User: Which surface of the target, a GTA-gp10 family protein from Sphingomonadales, does this 93-residue minibinder cover?

Target: MSDHPANAARGEHELKLGKTCYVLRPSYAAISAAEAKTGHSLMALLRLADASDLSLAHLGVVVAELIRAGAGKGDDLTAGVNAERIAELIFEEGMPHVMARVTICLLDAASGGRTATGEMKPVAEMAIS

Starting binder: DIKKLLKLAFEIKNELIEELSKFLDDKDKNLKKFEEIQNKFEKKRKKFKEEVEKLAKKSDDKEKKLIYKIKDYLFWIETRVLKTVKRQVILSQ

Predicted starting complex, target first:
Amino acid sequence: MSDHPANAARGEHELKLGKTCYVLRPSYAAISAAEAKTGHSLMALLRLADASDLSLAHLGVVVAELIRAGAGKGDDLTAGVNAERIAELIFEEGMPHVMARVTICLLDAASGGRTATGEMKPVAEMAIS
Amino acid sequence: DIKKLLKLAFEIKNELIEELSKFLDDKDKNLKKFEEIQNKFEKKRKKFKEEVEKLAKKSDDKEKKLIYKIKDYLFWIETRVLKTVKRQVILSQ
């Protein structure tokens, strides 16, 4: 059980892996780290996930960064999750389910209208790219 | 006005994402339940398109471009999210 429920207003999504329900948060920090570690831009990651072509290793990296960003304050275990261990849990949980969840999370992040922390911007500050 | 249209577009997007996220976690999910969600948002899409046309008719060319960008953006998101979830439902059967 996560230490807080996912809050859609902050862009958070839930993902159950094994017995733990993790909170996924597509913050700028999480996306930037996922881009650096996979070598793919956000839009490339989204295209790969949408086509179900994202490798298990890269899916593990992306999910691990989203989990770390969704960790509650003081939750060092969640904040320190290992991408390789997450990939193992994804394999066991089922790649199609996790791929669909990640695609939705990345689409939400790429759609705009959110701050660097994932919070929804006020309407007056919104822009269409 | 255009700000209201933009707010409506984001509300529809967020509602769709939220409903599909809950649907993915539904242990009794099936294609029929997916189609019920799809039909619900098809009705919202038609209503949104009507609002787009109403606003566009009383807008200058620059504003029309922005209005149609908002429509295309919403419909692109809707199409991708629905396609992704449908694929998962089919694969899980």

Reply: Its first and third helices cover the target's helical face from P96 to S111, a nearby patch around D50, and the stretch from G112 to I128. All structures and binding outcomes here come from a predictive model and are not measurements.

User: What does Y73T do in round 1?

Reply: It brings a predicted gain and is kept. In the third helix, tyrosine rests on the target's S111 and hydrogen-bonds to its backbone, while threonine makes no lasting contact. The smaller side chain may let the helix settle differently, since binder K83 gains a salt bridge to target D50.

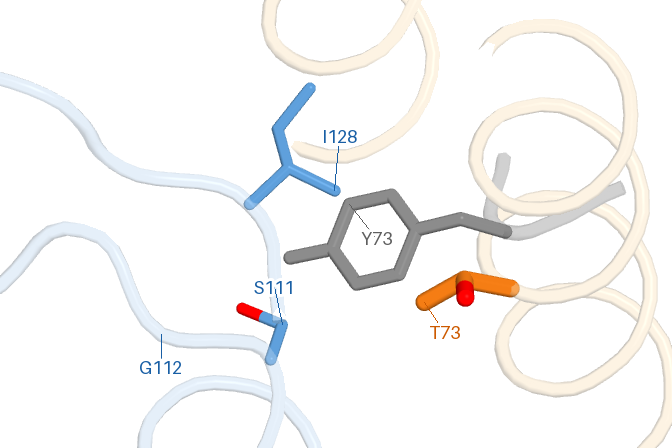
Y73T near the target's S111, G112 and I128, with the old side chain gray, the new one orange and target residues blue. These views use one predicted model apiece and draw its polar contacts as dashes; some don't hold up in repeat predictions, and the text doesn't count them.

User: Round 2 tries R80M. What happens?

Reply: Predicted affinity hardly moves, so it is set aside. Methionine gives up this third-helix arginine's salt bridge to target D50 but still lies against D50 and L107. The charge seems dispensable here.

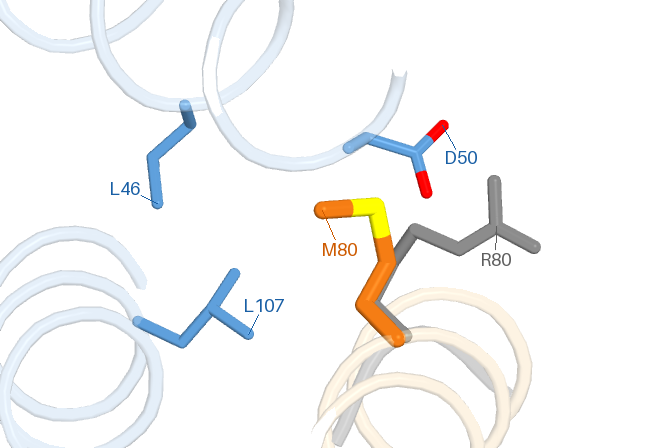
R80M with the target's L46, D50 and L107.

User: And L91M in round 3?

Reply: The model sees no real change, and leucine stays. Either side chain, at the end of the third helix, covers the target's P96, as expected of similarly sized hydrophobic residues.

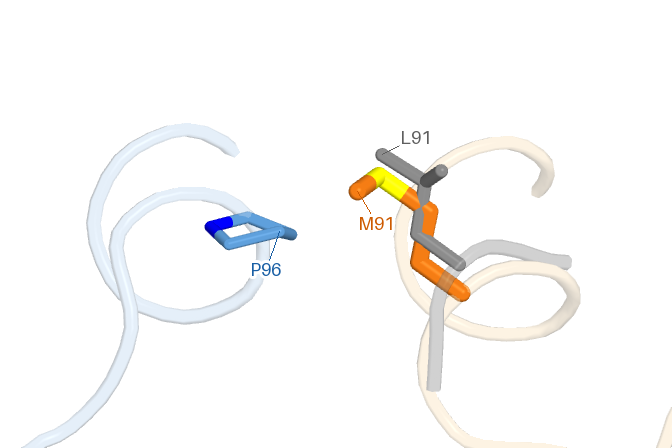
L91M beside the target's P96.

User: Round 4 combines L66A and R80N. How does the pair fare?

Reply: It is computed to be favorable and joins the best design so far. Alanine loses leucine's contact with target I128, and asparagine drops the D50 salt bridge while still touching L107. Along the same helix, binder T73 and W76 now reach target S111 and A110. Shorter side chains may allow a closer fit, but neither mutation can be credited alone.

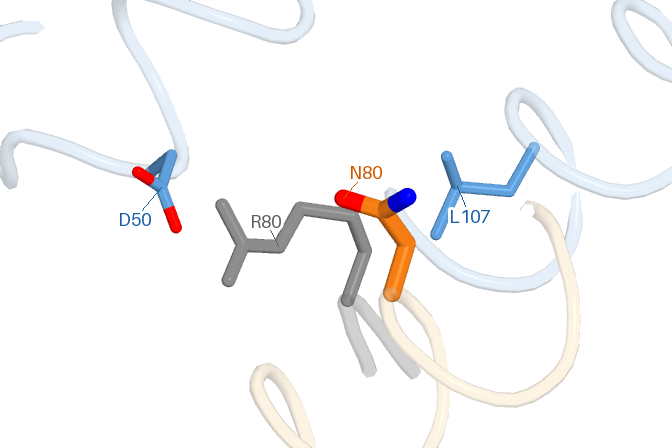
R80N with the target's D50 and L107.

User: What about K13D with L91W in round 5?

Reply: That design is far less likely to bind, by the model, and is dropped. It has no reliable placement on the target. Aspartate replaces a first-helix lysine that pairs with target D108, plausibly turning attraction into repulsion. Tryptophan also adds bulk where leucine meets P96, so either could be responsible.

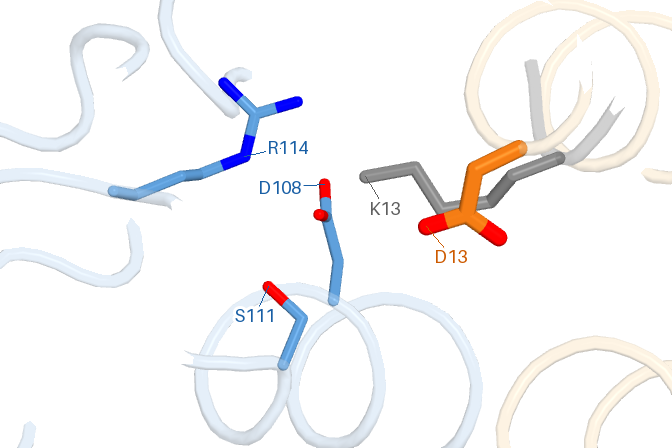
K13D with the target's D108, S111 and R114.

User: Round 6 makes K3Y and K7I. What comes of them?

Reply: Predicted affinity is about level, and neither is kept. At the start of the first helix, tyrosine extends lysine's contact with target V123 to A124 and A127, and isoleucine firms up a glancing touch on V123. Binder L6 loses V123, however, so the new packing may merely replace the old.

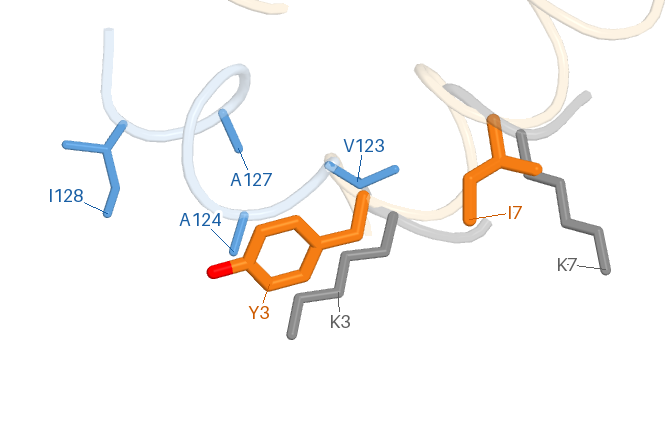
K3Y and K7I by the target's V123, A124, A127 and I128.

User: How does Q88F do in round 7?

Reply: It is a predicted loss, so glutamine remains. Both side chains meet the target's P96, H97 and A100, but with phenylalanine, binder R87 loses its hydrogen bond to the D50 backbone and L91 leaves P96. The rigid ring may unsettle this end of the third helix.

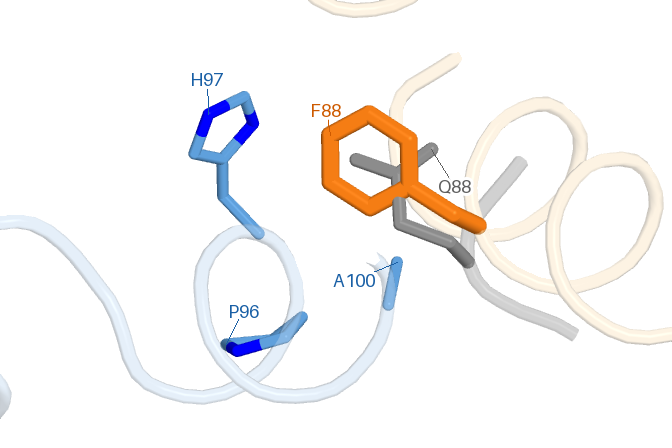
Q88F against the target's P96, H97 and A100.

User: And V81Y in round 8?

Reply: Predicted affinity is much lower, and the mutation is discarded. Valine sits in the third helix against the target's I104 and L107, whereas the tyrosine design finds no convincing position. This hydrophobic spot probably lacks room for a large ring.

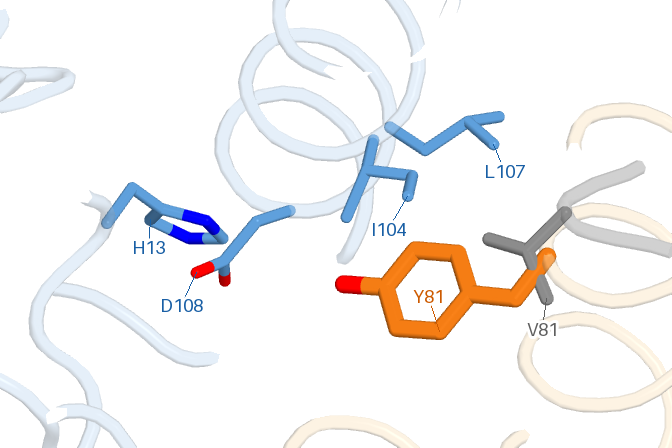
V81Y with the target's H13, I104, L107 and D108.

User: Round 9 is L24Y. What is the result?

Reply: A large predicted loss, so leucine is retained. Tyrosine preserves leucine's contacts with target A100 and R101 and adds hydrogen bonds to H97. At the other end of the first helix, though, binder L6 leaves target V123 and M126, and F10 leaves M120. The ring may shift the whole helix, at a cost the new bonds cannot repay.

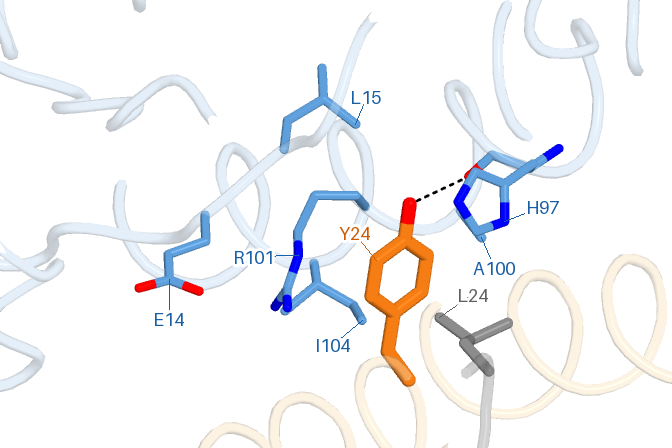
L24Y among the target's H97, A100, R101 and I104.

User: What does Q88I do in round 10?

Reply: It is computed to be unfavorable and is left behind. Isoleucine keeps the target's P96 and A100 but misses H97, and binder L24 loses A100. Since phenylalanine also does worse, this site may prefer a flexible, polar side chain.

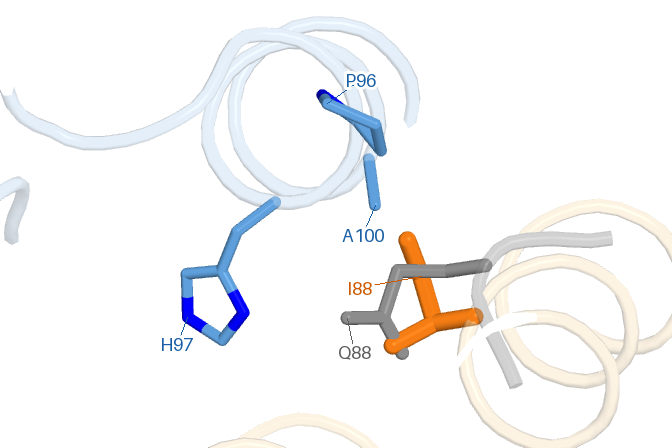
Q88I with the target's P96, H97 and A100.

User: And F10M in round 11?

Reply: The prediction is essentially unchanged, and phenylalanine stays. In the first helix, methionine holds on to target M120 but not M126, suggesting that this contact needs no aromatic ring.

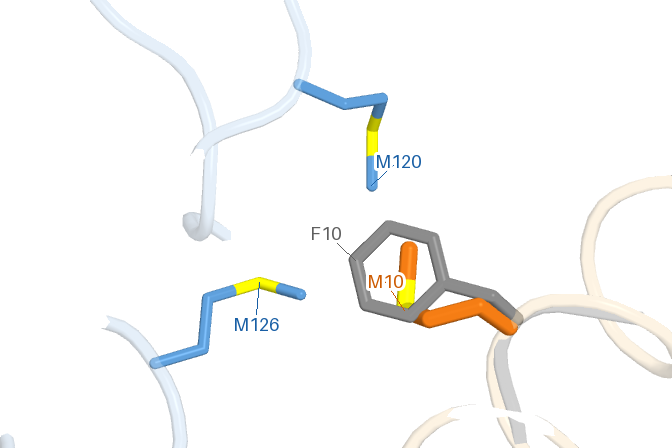
F10M near the target's M120 and M126.

User: Round 12 tries V85I. How does it go?

Reply: The model makes it much less likely to bind, and it is rejected. Valine only grazes target I104 from the third helix, while isoleucine presses on both A100 and I104. Farther away, binder L6, F10 and T73 lose target V123, M120 and S111, respectively. Even an extra methyl group may disturb how the helices sit.

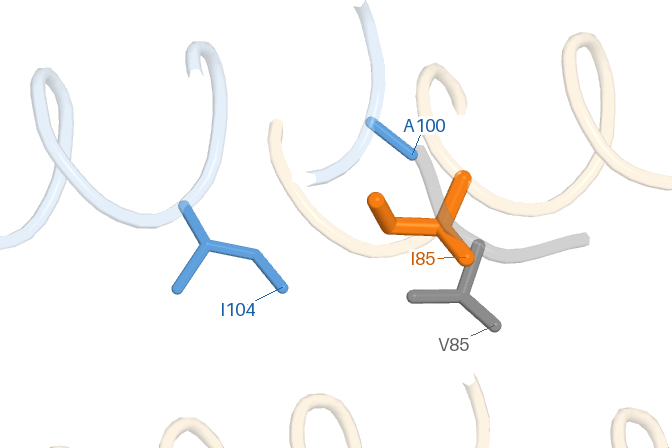
V85I beside the target's A100 and I104.

User: What about V85D in round 13?

Reply: Predicted affinity is lower, so valine stays. Aspartate makes no stable target contact, binder I17 loses target I104, and S21 loses a backbone hydrogen bond with R101. Taken with isoleucine, this suggests the position needs both valine's small size and its nonpolar character.

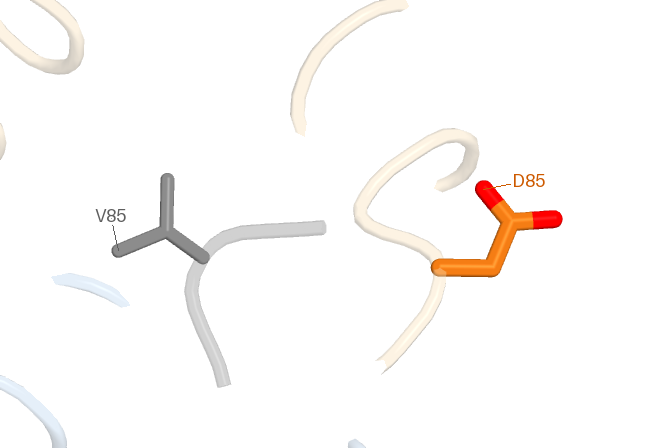
V85D with the old binder laid onto the new pose and no target residue close enough to draw.

User: Round 14 is L6H. What does the model say?

Reply: The binder is more likely to bind, and this becomes the best design so far. Histidine retains leucine's packing on target V123 and M126, adds M120, and hydrogen-bonds to the backbone of K121. A ring that can both pack and bond seems suited to this loop, where the backbone is accessible.

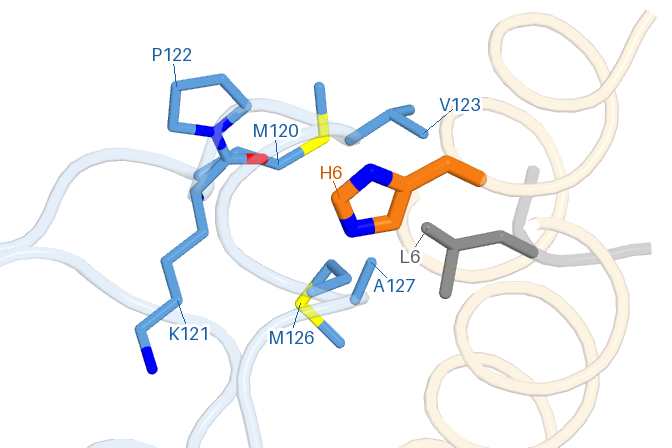
L6H with the target's M120, K121, V123 and M126.

User: How do I2V and S21V fare in round 15?

Reply: Together they give a predicted gain, and both carry forward. At the tip of the first helix, V2 touches target V123 just as isoleucine does. V21 lies against target R101, which serine only brushes, and binder D25 gains a hydrogen bond to H97. Valine may suit the nonpolar stem of that arginine, but the two effects cannot be separated.

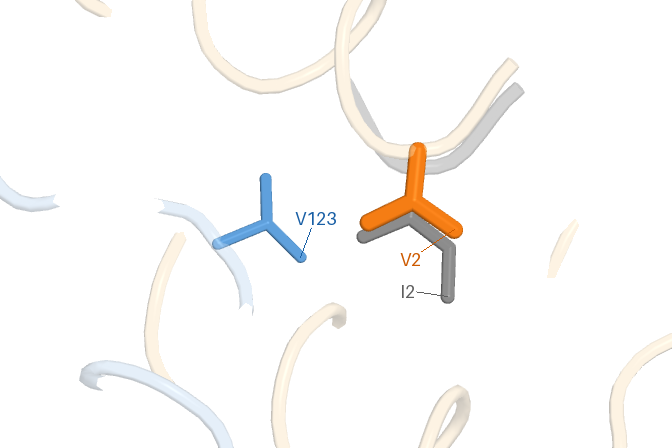
I2V beside the target's V123.

User: And R87K in round 16?

Reply: It is computed to be neutral, so arginine remains. Lysine preserves the salt bridge from the third helix to target D50 and hydrogen-bonds to its backbone. Either positive side chain appears to serve.

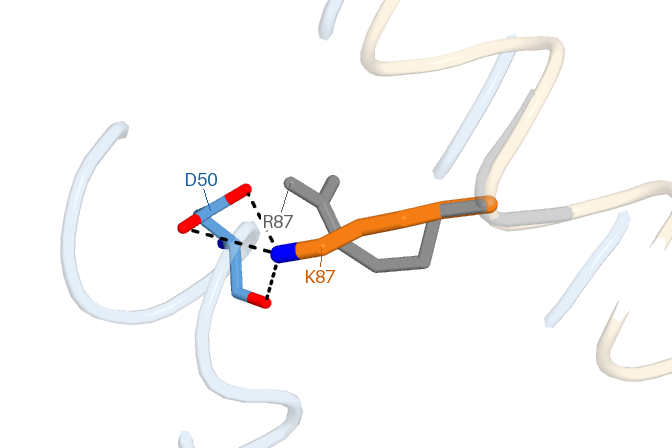
R87K with the target's D50.

User: What does I77F do in round 17?

Reply: Predicted affinity is higher, and the mutation is adopted. Isoleucine touches the target's S111, whereas phenylalanine lies across L107 and D108. Binder W76 also reaches target M43, and K13 hydrogen-bonds to S111. The ring probably fills available space between the third helix and the target.

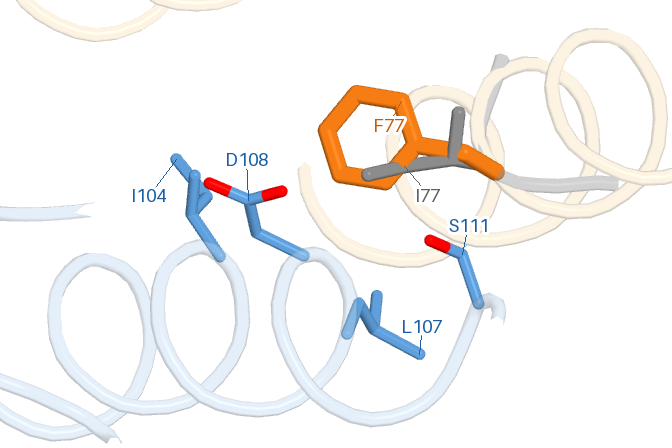
I77F with the target's I104, L107, D108 and S111.

User: Round 18 tries I70E. What happens?

Reply: It is computed to be strongly unfavorable and is not kept. Isoleucine packs against target M126 from the third helix, but glutamate holds no contact, and binder K62 and A66 both lose target A127. A charge seems a poor match for this hydrophobic patch.

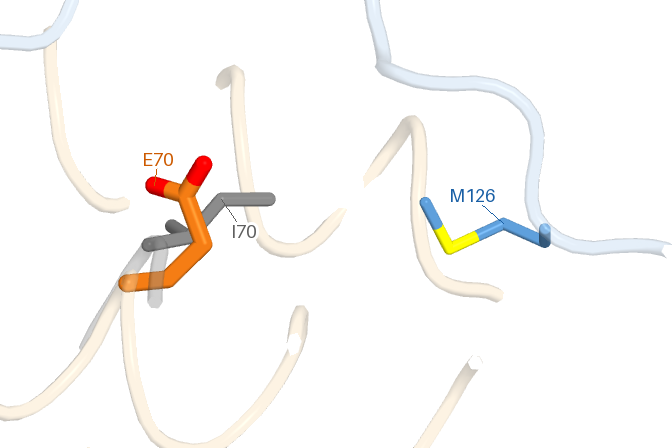
I70E beside the target's M126.

User: Which design is best overall, and what does this target want from a binder?

Reply: The round 17 design, carrying I2V, L6H, S21V, L66A, Y73T, I77F and R80N. By the model, it is far more likely to bind than the starting design, and its interface is predicted with confidence.

Final binder: DVKKLHKLAFEIKNELIEELVKFLDDKDKNLKKFEEIQNKFEKKRKKFKEEVEKLAKKSDDKEKKAIYKIKDTLFWFETNVLKTVKRQVILSQ

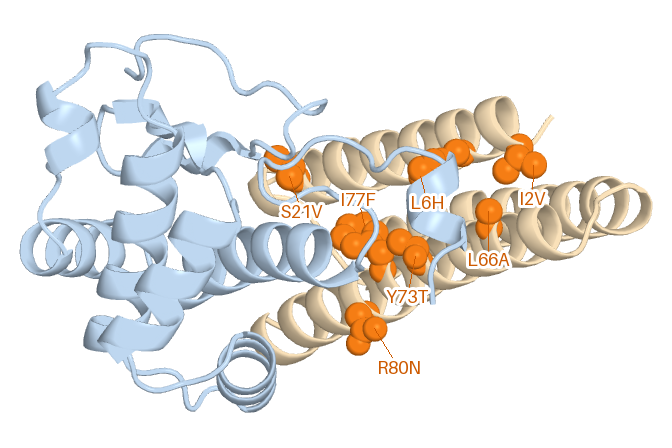
The whole final complex, with the target pale blue, the binder pale orange and side chains that differ from the start as orange spheres.

The predictions favor a hydrophobic center fitted to the target's helical face: phenylalanine at binder position 77 over L107 and D108, valine at 81 and 85 near I104, and leucine at 24 against A100 and R101. At the target's M120 to A127, they favor histidine at binder position 6, which packs and bonds to the backbone, and hydrophobic side chains at 10 and 70.

Among polar residues, the best design keeps binder K13 facing target D108, a positive charge at 87 facing D50, and glutamine at 88. Threonine is preferred to tyrosine at binder position 73, and 80 needs no charge. Alanine at 66, asparagine at 80 and valine at 2 and 21 have support only as paired mutations.

The predictions argue against extra bulk at binder positions 24, 81 and 85, acidic side chains at 70 and 85, phenylalanine or isoleucine at 88, and K13D combined with L91W. They also caution against judging a mutation by its own new contacts, which can come with losses elsewhere along the helices.